Client: The target is a nitroreductase domain-containing protein from Epsilonproteobacteria.

Target sequence: MEDKFLAAMQRRFACKRFLQKSIPQEDFDVILEYARLSPSSFGMEPWRLLVITDQKIKEELQPLCWNQKQITTCSHLVVIKADRAVVQDKEYIAKMFARRGLSPEATRAYIDRYFAFLQKQDIDCWVQKQCYIAAANMMTGAAYRGIDSCPIEGFEKEKVEEYLQPHNQSVALMVAFGYCAMERPPKKRLQRDEIVEFR

Starting nanobody: QVQLVESGGGLVRPGGSLRLSCAASGSISSMLVIGWYRQAPGKQRELVARIDGGGRTAYADSVKGRFTISRDNAKNAVYLQMNSLKPEDTAVYYCNAEVLSSDYKQYWGQGTQVTVSS

Predicted starting complex, target first:
């Protein structure tokens, strides 16, 4: 049996320079669907995607991202933002739990349990963790479809946020998407017994 | 176990044309991406053109408008039509195929020389 998911994981690499070819909207919409269908804690879906195709915006961001060339050469730059405000908003929380189709009493009990959970969390850290799940699905799914990507953490967070004005949202990471201009390197990974322990 | 065989290289004057062919031993319709790379002396191998299973193409800026990649599923071949050739197009041209099946594999041809010179 073919394991095309494993093959996609083997294909994906952090592309540092892309061809100046736009990903067709049809193909990019599927990559956005991979993000949308990603799991999140309590189903809160705290990710908000800003998709940048405008070259001038990419050129203004590049100095804030350590002058990394993938910022300006990619077809689509996705800024994945974490929205700490919505996961604390009563109306949003009620909407998200209403999707479960439970009785009003059961829904209230879940909401109470959610707030109890939330009080124990570093909320900024918690919402950012969810964004990385979506990012991983986008990058692997793109590789499955012959599209390349690069995850980006090398940015001056405060300056990027000042530039983008994300209104009660923070930038968790960026992912550049496009068609890579570079030859694919072989995978380099630790051996499984260096990272896995059974108990 | 995919074999790729390039042909059609040669010596041509500036402004001339060549058509490279890449014959594959496996079905090209099942390959994720097929591309042409080139390597000039003393330089890194670079992507020139690629075509995916849906027929979508992409080109290096240096060849846009002059080169065309195409595929013929019936002949199980991929072509690179090179027009308006320049001396800087001189390189060994390699066919590459990406297969995404039980694992990810790349296959390379042995290369064909293209020389553009007066």
């Amino acid at each position: 049996m073919e394991d095309k998911f494993l093959a996609a994981m083997q294909r994906r690499f952090a592309c540092k320079r892309f061809l100046q070819k736009s990903i067709p909207q049809e193909d990019f919409d599927v990559i956005l669907e991979y993000a949308r269908l990603s799991p999140s804690s309590f189903g809160m879906e705290p990710w908000r995607l800003l998709v940048i195709t405008d070259q001038k915006i990419k050129e203004e961001l590049q100095p804030l991202c350590w002058n990394q060339k993938q910022i300006t050469t990619c077809s689509h730059l996705v800024v994945i933002k974490a929205d700490r405000a919505v996961v604390q908003d009563k109306e949003y929380i009620a909407k998200m739990f209403a999707r479960r189709g439970l009785s009003p009493e059961a829904t209230r009990a879940y909401i109470d349990r959610y707030f109890a959970f939330l009080q124990k969390q570093d909320i900024d850290c918690w919402v950012q963790k969810q964004c990385y799940i979506a990012a991983a699905n986008m990058m692997t799914g793109a590789a499955y479809r012959g599209i390349d990507s690069c995850p980006i953490e090398g940015f001056e967070k405060e300056k990027v946020e000042e530039y983008l004005q994300p209104h009660n949202q923070s930038v968790a990471l960026m992912v550049a998407f496009g068609y890579c201009a570079m030859e694919r390197p072989p995978k380099k990974r630790l051996q499984r017994d260096e990272i896995v322990e059974f108990r | 176990q995919v074999q790729l065989v390039e042909s059609g290289g040669g010596l041509v004057r500036p402004g001339g044309s060549l058509r490279l062919s890449c014959a594959a031993s496996g079905s090209i319709s099942s390959m994720l991406v097929i591309g042409w790379y080139r390597q000039a002396p003393g330089k890194q191998r670079e992507l020139v053109a690629r075509i995916d299973g849906g027929g979508r193409t992409a080109y290096a800026d240096s060849v846009k408008g002059r080169f065309t990649i195409s595929r013929d599923n019936a002949k199980n071949a991929v072509y690179l039509q090179m027009n308006s050739l320049k001396p800087e197009d001189t390189a060994v041209y390699y066919c590459n195929a990406e297969v995404l099946s039980s694992d990810y594999k790349q296959y390379w041809g042995q290369g064909t020389q293209v020389t553009v010179s007066s």

Consultant: All structures and binding effects here are computed predictions, with no experimental measurements behind them.

Client: Numbering sequentially along each chain, what do the nanobody mutations Ala58 to Tyr and Tyr59 to Phe do?

Consultant: They are computed to be unfavorable, so the starting nanobody remains the template, the best design so far. In CDR2, Ala58 rests against target Lys21, and Tyr59 grazes target Leu19. The variant has no reliable pose. A ring at 58 may crowd the site, but neither mutation is isolated.

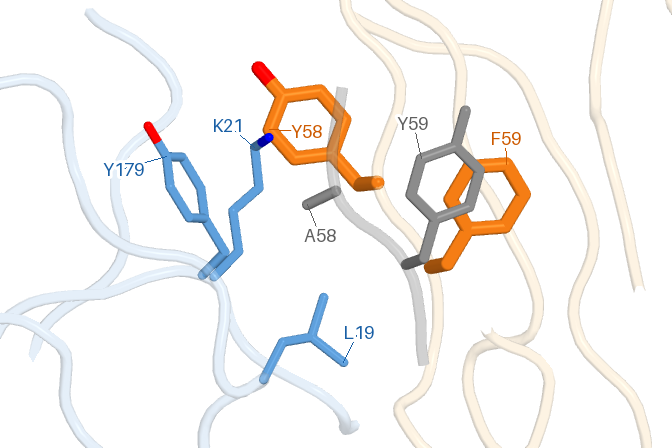
Ala58 to Tyr and Tyr59 to Phe near target Leu19, Lys21 and Tyr179, with old side chains gray, new ones orange and target residues blue. Here and below, any dashes link polar atoms that lie close in one sampled model; the description keeps to bonds found in a majority of the models.

Client: What about Thr57 to Asp with Tyr104 to Lys?

Consultant: This pair is computed to be strongly unfavorable. Thr57 in CDR2 makes a backbone hydrogen bond to target Lys21. Tyr104 in CDR3 lies against target Ala7, Gln10, Arg11 and Arg184, hydrogen bonding to Gln10 and Arg184. The new contacts are uncertain, but lysine plausibly suffers by replacing a broad ring with a positive charge beside arginines.

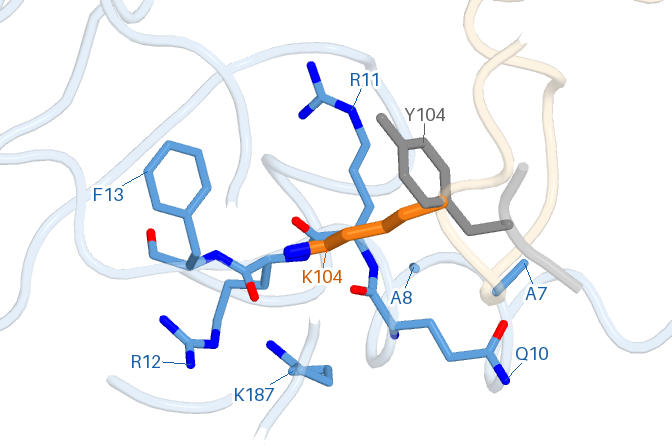
Tyr104 to Lys, overlaid on the template's pose, near target Ala7, Gln10 and Arg11.

Client: And Leu32 to Phe, Val99 to Ile and Ser101 to Gly?

Consultant: Together they are computed to be favorable, and this variant becomes the template. In CDR1, Phe32 keeps leucine's contacts with target Arg11 and Gly146 and also reaches Arg145. In CDR3, position 99 has no consistent target contact either way, while Gly101 trades serine's packing against target Glu2 for light touches on Glu2, Asp3, Lys4 and Ala7.

Elsewhere, binder Gln106 gains a hydrogen bond to the backbone of target Arg184, binder Tyr104 loses its bond to that residue, and binder Arg56 leaves target Pro24. The larger ring at 32 may help, though the credit cannot be divided.

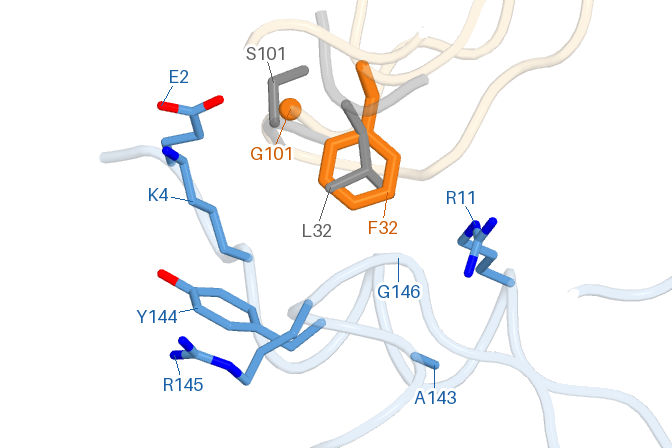
Leu32 to Phe and Ser101 to Gly near target Glu2, Arg11, Arg145 and Gly146.

Client: How does Arg56 to Glu fare?

Consultant: It is computed to be strongly unfavorable. Arg56 in CDR2 forms a salt bridge with target Asp27, and the variant cannot be placed with confidence. Reversing the charge probably turns that attraction into repulsion.

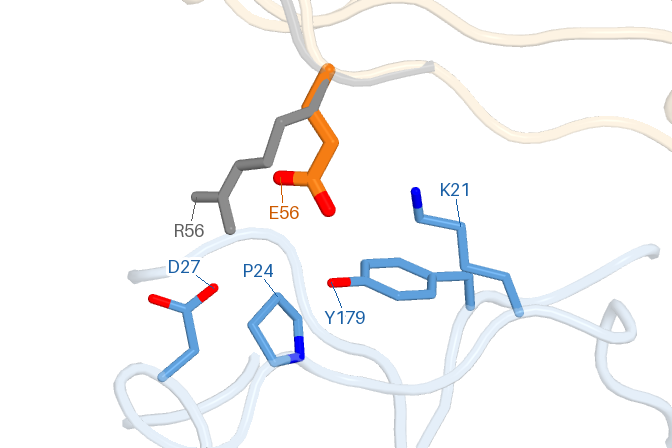
Arg56 to Glu, overlaid on the template's pose, near target Lys21, Pro24 and Asp27.

Client: What if Phe32 to Leu accompanies Arg56 to Glu?

Consultant: That is also computed to be strongly unfavorable, with no dependable pose. It removes the ring that reaches target Arg145 as well as the bridge to target Asp27. Since the charge reversal is so costly alone, this says little about position 32.

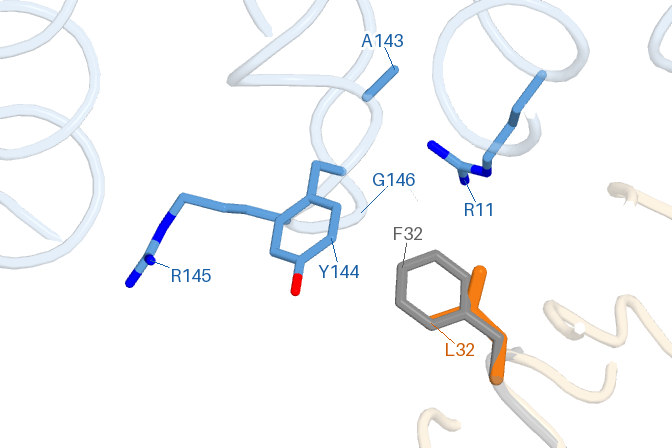
Phe32 to Leu, overlaid on the template's pose, near target Arg11, Arg145 and Gly146.

Client: What does Tyr104 to Asp do?

Consultant: This single mutation is computed to be highly unfavorable. The template's tyrosine covers target Ala7, Gln10 and Arg11, with a backbone hydrogen bond to Gln10. Aspartate might seem a match for Arg11, yet no convincing pose emerges. This helical patch appears to want a broad packing surface more than an opposite charge.

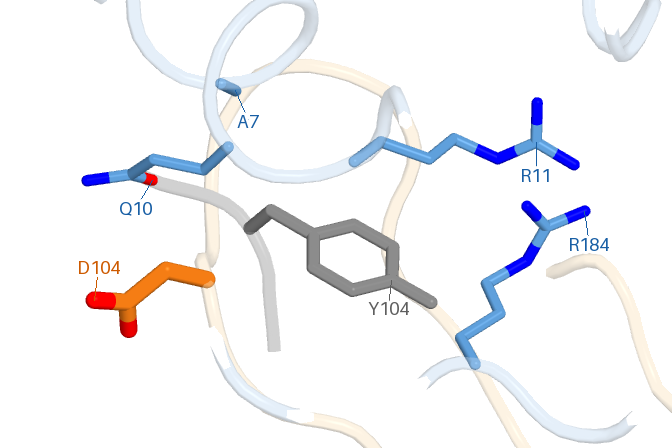
Tyr104 to Asp, overlaid on the template's pose, near target Ala7, Gln10, Arg11 and Arg184.

Client: And Tyr59 to Arg with Glu98 to Arg?

Consultant: By a wide margin, the pair is computed to be unfavorable. Binder Tyr59 only brushes target Leu19, whereas Glu98 in CDR3 forms salt bridges with target Arg11 and Arg184. The variant's placement is uncertain. Putting another positive charge between those arginines is the likelier cause, although position 59 may contribute.

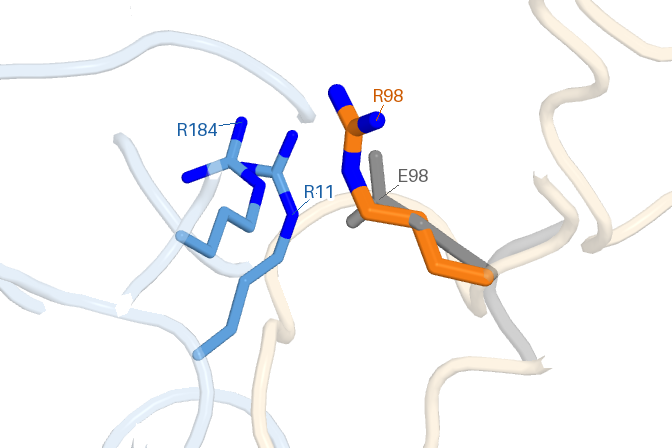
Glu98 to Arg, overlaid on the template's pose, beside target Arg11 and Arg184.

Client: How about Ala58 to Trp with Glu98 to Asp?

Consultant: The result is computed to be strongly unfavorable, and no trustworthy pose is found. Aspartate keeps the charge but is one carbon shorter, so it may not reach both target Arg11 and Arg184. Tryptophan adds considerable bulk where alanine meets target Lys21. Either could be responsible.

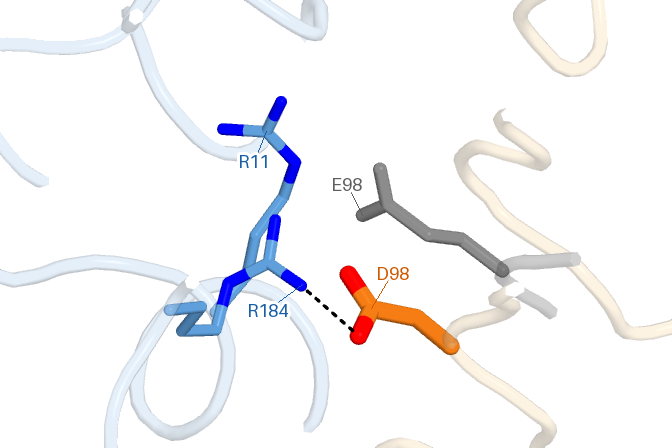
Glu98 to Asp beside target Arg11 and Arg184.

Client: What comes of Arg50 to His and Gly101 to Thr?

Consultant: They are computed to be highly unfavorable. Arg50 in CDR2 hydrogen bonds to the backbone of target Gly146 and leans on target Tyr179, despite the like charge of target Arg11 nearby. His50 holds no lasting contact, and binder Phe32 loses target Arg145. Thr101 now packs against target Glu2, and binder Asp61 gains a hydrogen bond to the backbone of target Gln20, but these gains apparently do not replace arginine's reach.

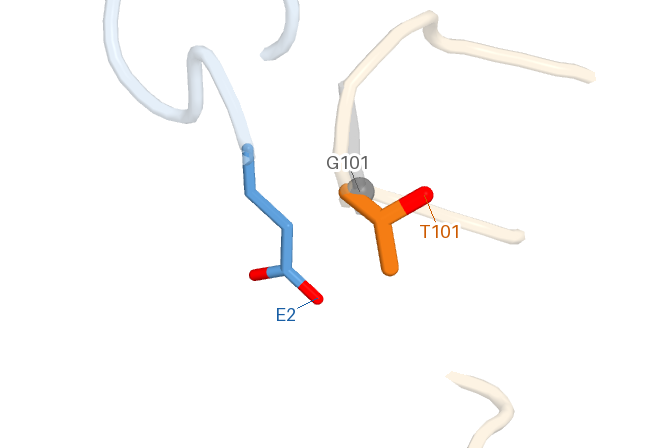
Gly101 to Thr beside target Glu2.

Client: What about Phe32 to Ile, Leu100 to Thr and Gly101 to Asn?

Consultant: The combination is computed to be strongly unfavorable. Leu100 in CDR3 nestles against target Ala7, Arg11 and Tyr144, while binder Phe32 covers target Arg11, Arg145 and Gly146. Smaller, beta-branched replacements may leave these surfaces poorly covered, and asparagine may restrict the loop near target Glu2. Without a reliable pose, these remain inferences.

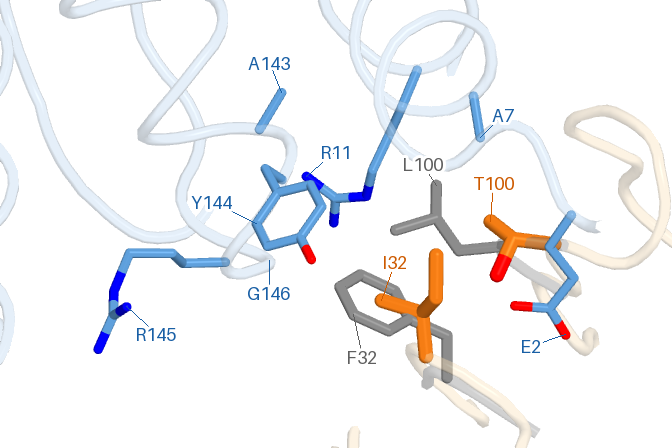
Leu100 to Thr and Phe32 to Ile near target Ala7, Arg11, Tyr144 and Arg145.

Client: And Asp103 to Ser?

Consultant: On its own, it is computed to be strongly unfavorable, leaving the pose unresolved. Asp103 in CDR3 only skims target Ala7 and Gln10, so the contacts do not explain the size of the loss. Its charge may matter, or it may support the loop's shape.

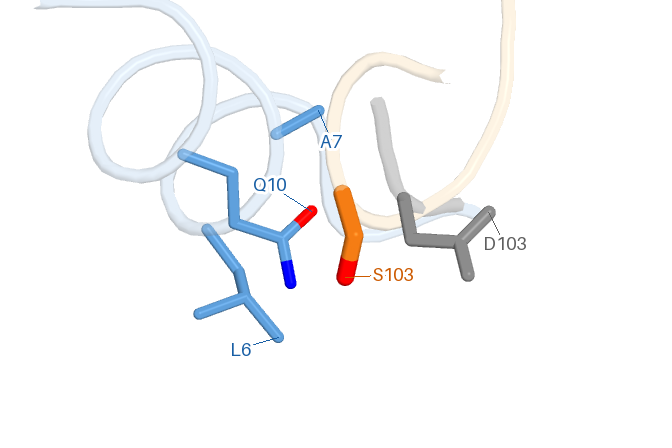
Asp103 to Ser, overlaid on the template's pose, near target Leu6, Ala7 and Gln10.

Client: How do Leu100 to Ile and Gly101 to Ala fare?

Consultant: These mutations are computed to be highly unfavorable, with no credible placement. Isoleucine branches closer to the backbone, which may spoil leucine's fit against target Ala7, Arg11 and Tyr144. Alanine allows fewer backbone shapes than glycine where the loop passes the target's N-terminus. The effects cannot be separated.

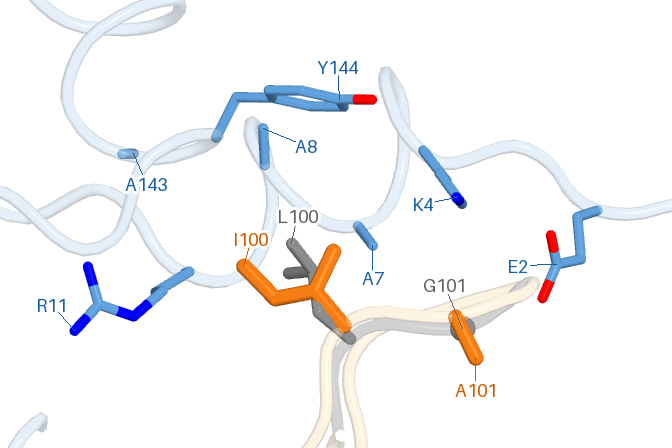
Leu100 to Ile and Gly101 to Ala near target Glu2, Ala7, Arg11 and Tyr144.

Client: What about Ile99 to Val, Lys105 to His and Gln106 to Asn?

Consultant: This CDR3 variant is computed to be strongly unfavorable, and its pose is uncertain. Neither Ile99 nor Lys105 steadily touches the target, but Gln106 lies against target Arg184 and hydrogen bonds to its backbone. Asparagine may be too short for that, though the other mutations could alter the loop.

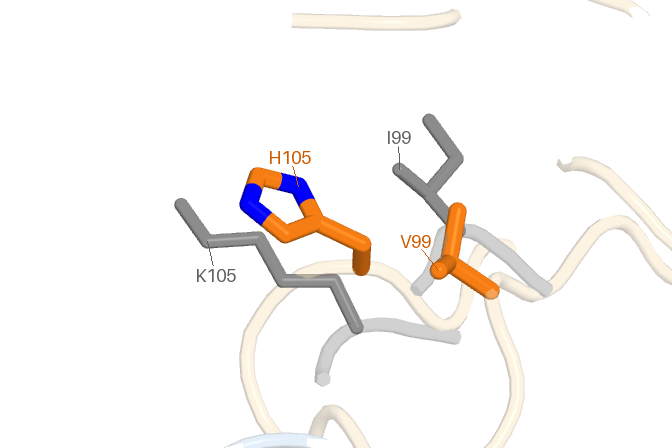
Ile99 to Val and Lys105 to His, overlaid on the template's pose, with no target residue close enough to show.

Client: And Arg56 to Lys, Ser102 to Glu and Tyr104 to Ile?

Consultant: Together they are computed to be strongly unfavorable, with no clear binding arrangement. Lysine may not reproduce arginine's bridge to target Asp27. Ser102 in CDR3 sits against target Glu2, which could repel a glutamate. Isoleucine lacks the ring that covers target Ala7, Gln10 and Arg11. Any of these could contribute.

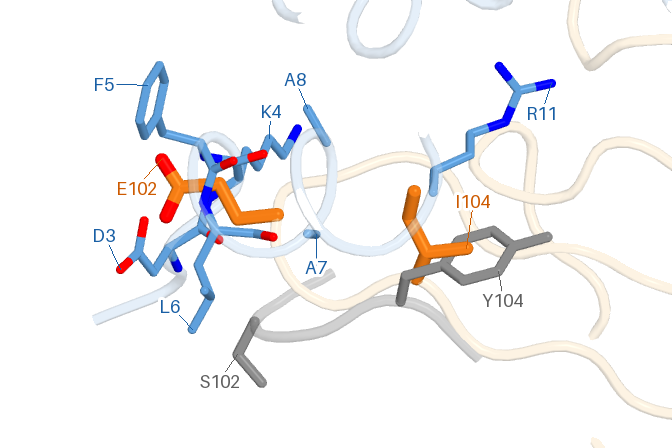
Tyr104 to Ile and Ser102 to Glu, overlaid on the template's pose, near target Asp3, Lys4, Ala7 and Arg11.

Client: What does Val33 to Ile do?

Consultant: It is computed to be favorable and joins the template. Val33 in CDR1 lightly touches target Arg11, and isoleucine keeps that touch while also brushing target Gly146. The extra carbon may fill a little space beside the patch that binder Phe32 covers.

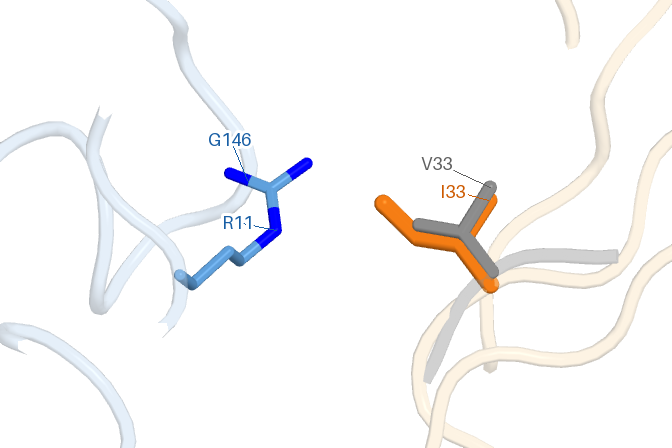
Val33 to Ile beside target Arg11 and Gly146.

Client: How about Met31 to Phe with Asp103 to Glu?

Consultant: The pair is computed to be favorable, so both enter the template. Position 31 in CDR1 has no persistent target contact before or after, and Glu103 skims target Ala7 and Gln10 just as aspartate does. The contacts do not explain the gain or assign it to either mutation. Unlike serine, however, glutamate preserves the negative charge at 103.

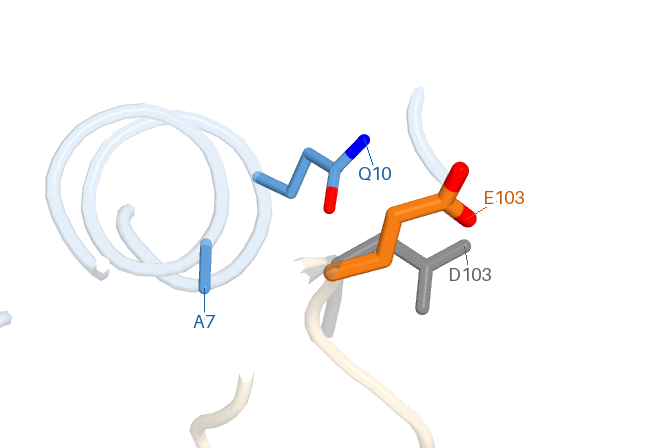
Asp103 to Glu beside target Ala7 and Gln10.

Client: And Arg56 to Leu with Ala58 to Phe?

Consultant: This variant is computed to be strongly unfavorable, so the template stands. Phe58 touches target Tyr179 as well as Lys21, but Leu56 loses the bridge to target Asp27 and finds no steady partner. Binder Arg50 also leaves target Tyr179, and binder Thr57 loses its backbone hydrogen bond to target Lys21. The ring may displace its neighbors, compounding the lost salt bridge.

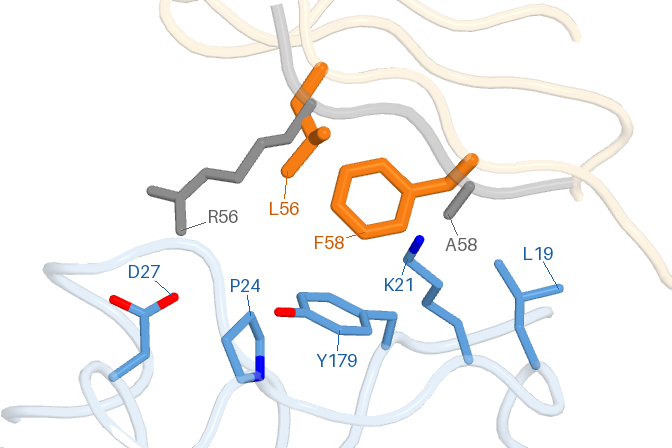
Ala58 to Phe and Arg56 to Leu near target Lys21, Asp27 and Tyr179.

Client: Which design is best overall?

Consultant: It is the template carrying Met31 to Phe, Leu32 to Phe, Val33 to Ile, Val99 to Ile, Ser101 to Gly and Asp103 to Glu. It is computed to be far more favorable than the start, with a confidently predicted interface.

Final nanobody: QVQLVESGGGLVRPGGSLRLSCAASGSISSFFIIGWYRQAPGKQRELVARIDGGGRTAYADSVKGRFTISRDNAKNAVYLQMNSLKPEDTAVYYCNAEILGSEYKQYWGQGTQVTVSS

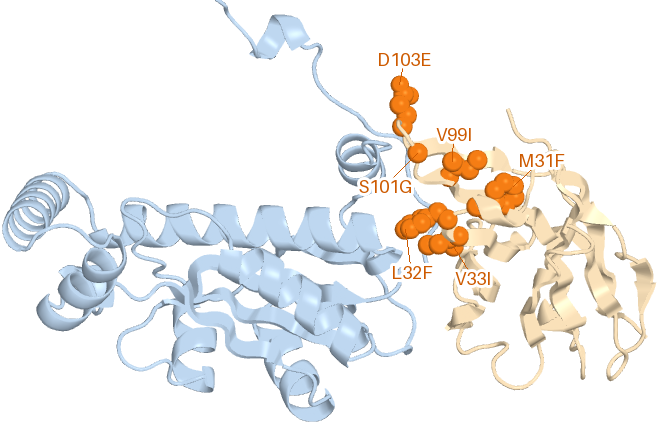
The whole final complex, with the target pale blue, the binder pale orange and side chains that differ from the start as orange spheres.

Client: What does this target want from a binder?

Consultant: The predictions favor long, complementary charged side chains: binder Arg56 for target Asp27, and binder Glu98 for target Arg11 and Arg184. Around target Arg11 they favor aromatic and hydrophobic cover from binder Phe32, Leu100 and Tyr104, with Ile33 at the edge. Binder Arg50 and Gln106 reach the target's backbone at Gly146 and Arg184, respectively, and an acidic residue seems preferred at binder position 103 despite its light contact.

The nanobody's framework also takes part, though no variant tests it. Its Tyr37, Arg45 and Trp108 meet target Glu183, its Leu47 meets target Leu19 and Ala181, and its Asp61 meets target Gln20.

The clearest predicted choices to avoid in the binder are glutamate at 56, aspartate at 104 and serine at 103. More tentatively, because the evidence comes from combined mutations, the predictions favor keeping Ala58 and Gly101 small, avoiding beta-branching at 100, and not shortening the side chains at 50, 98 and 106.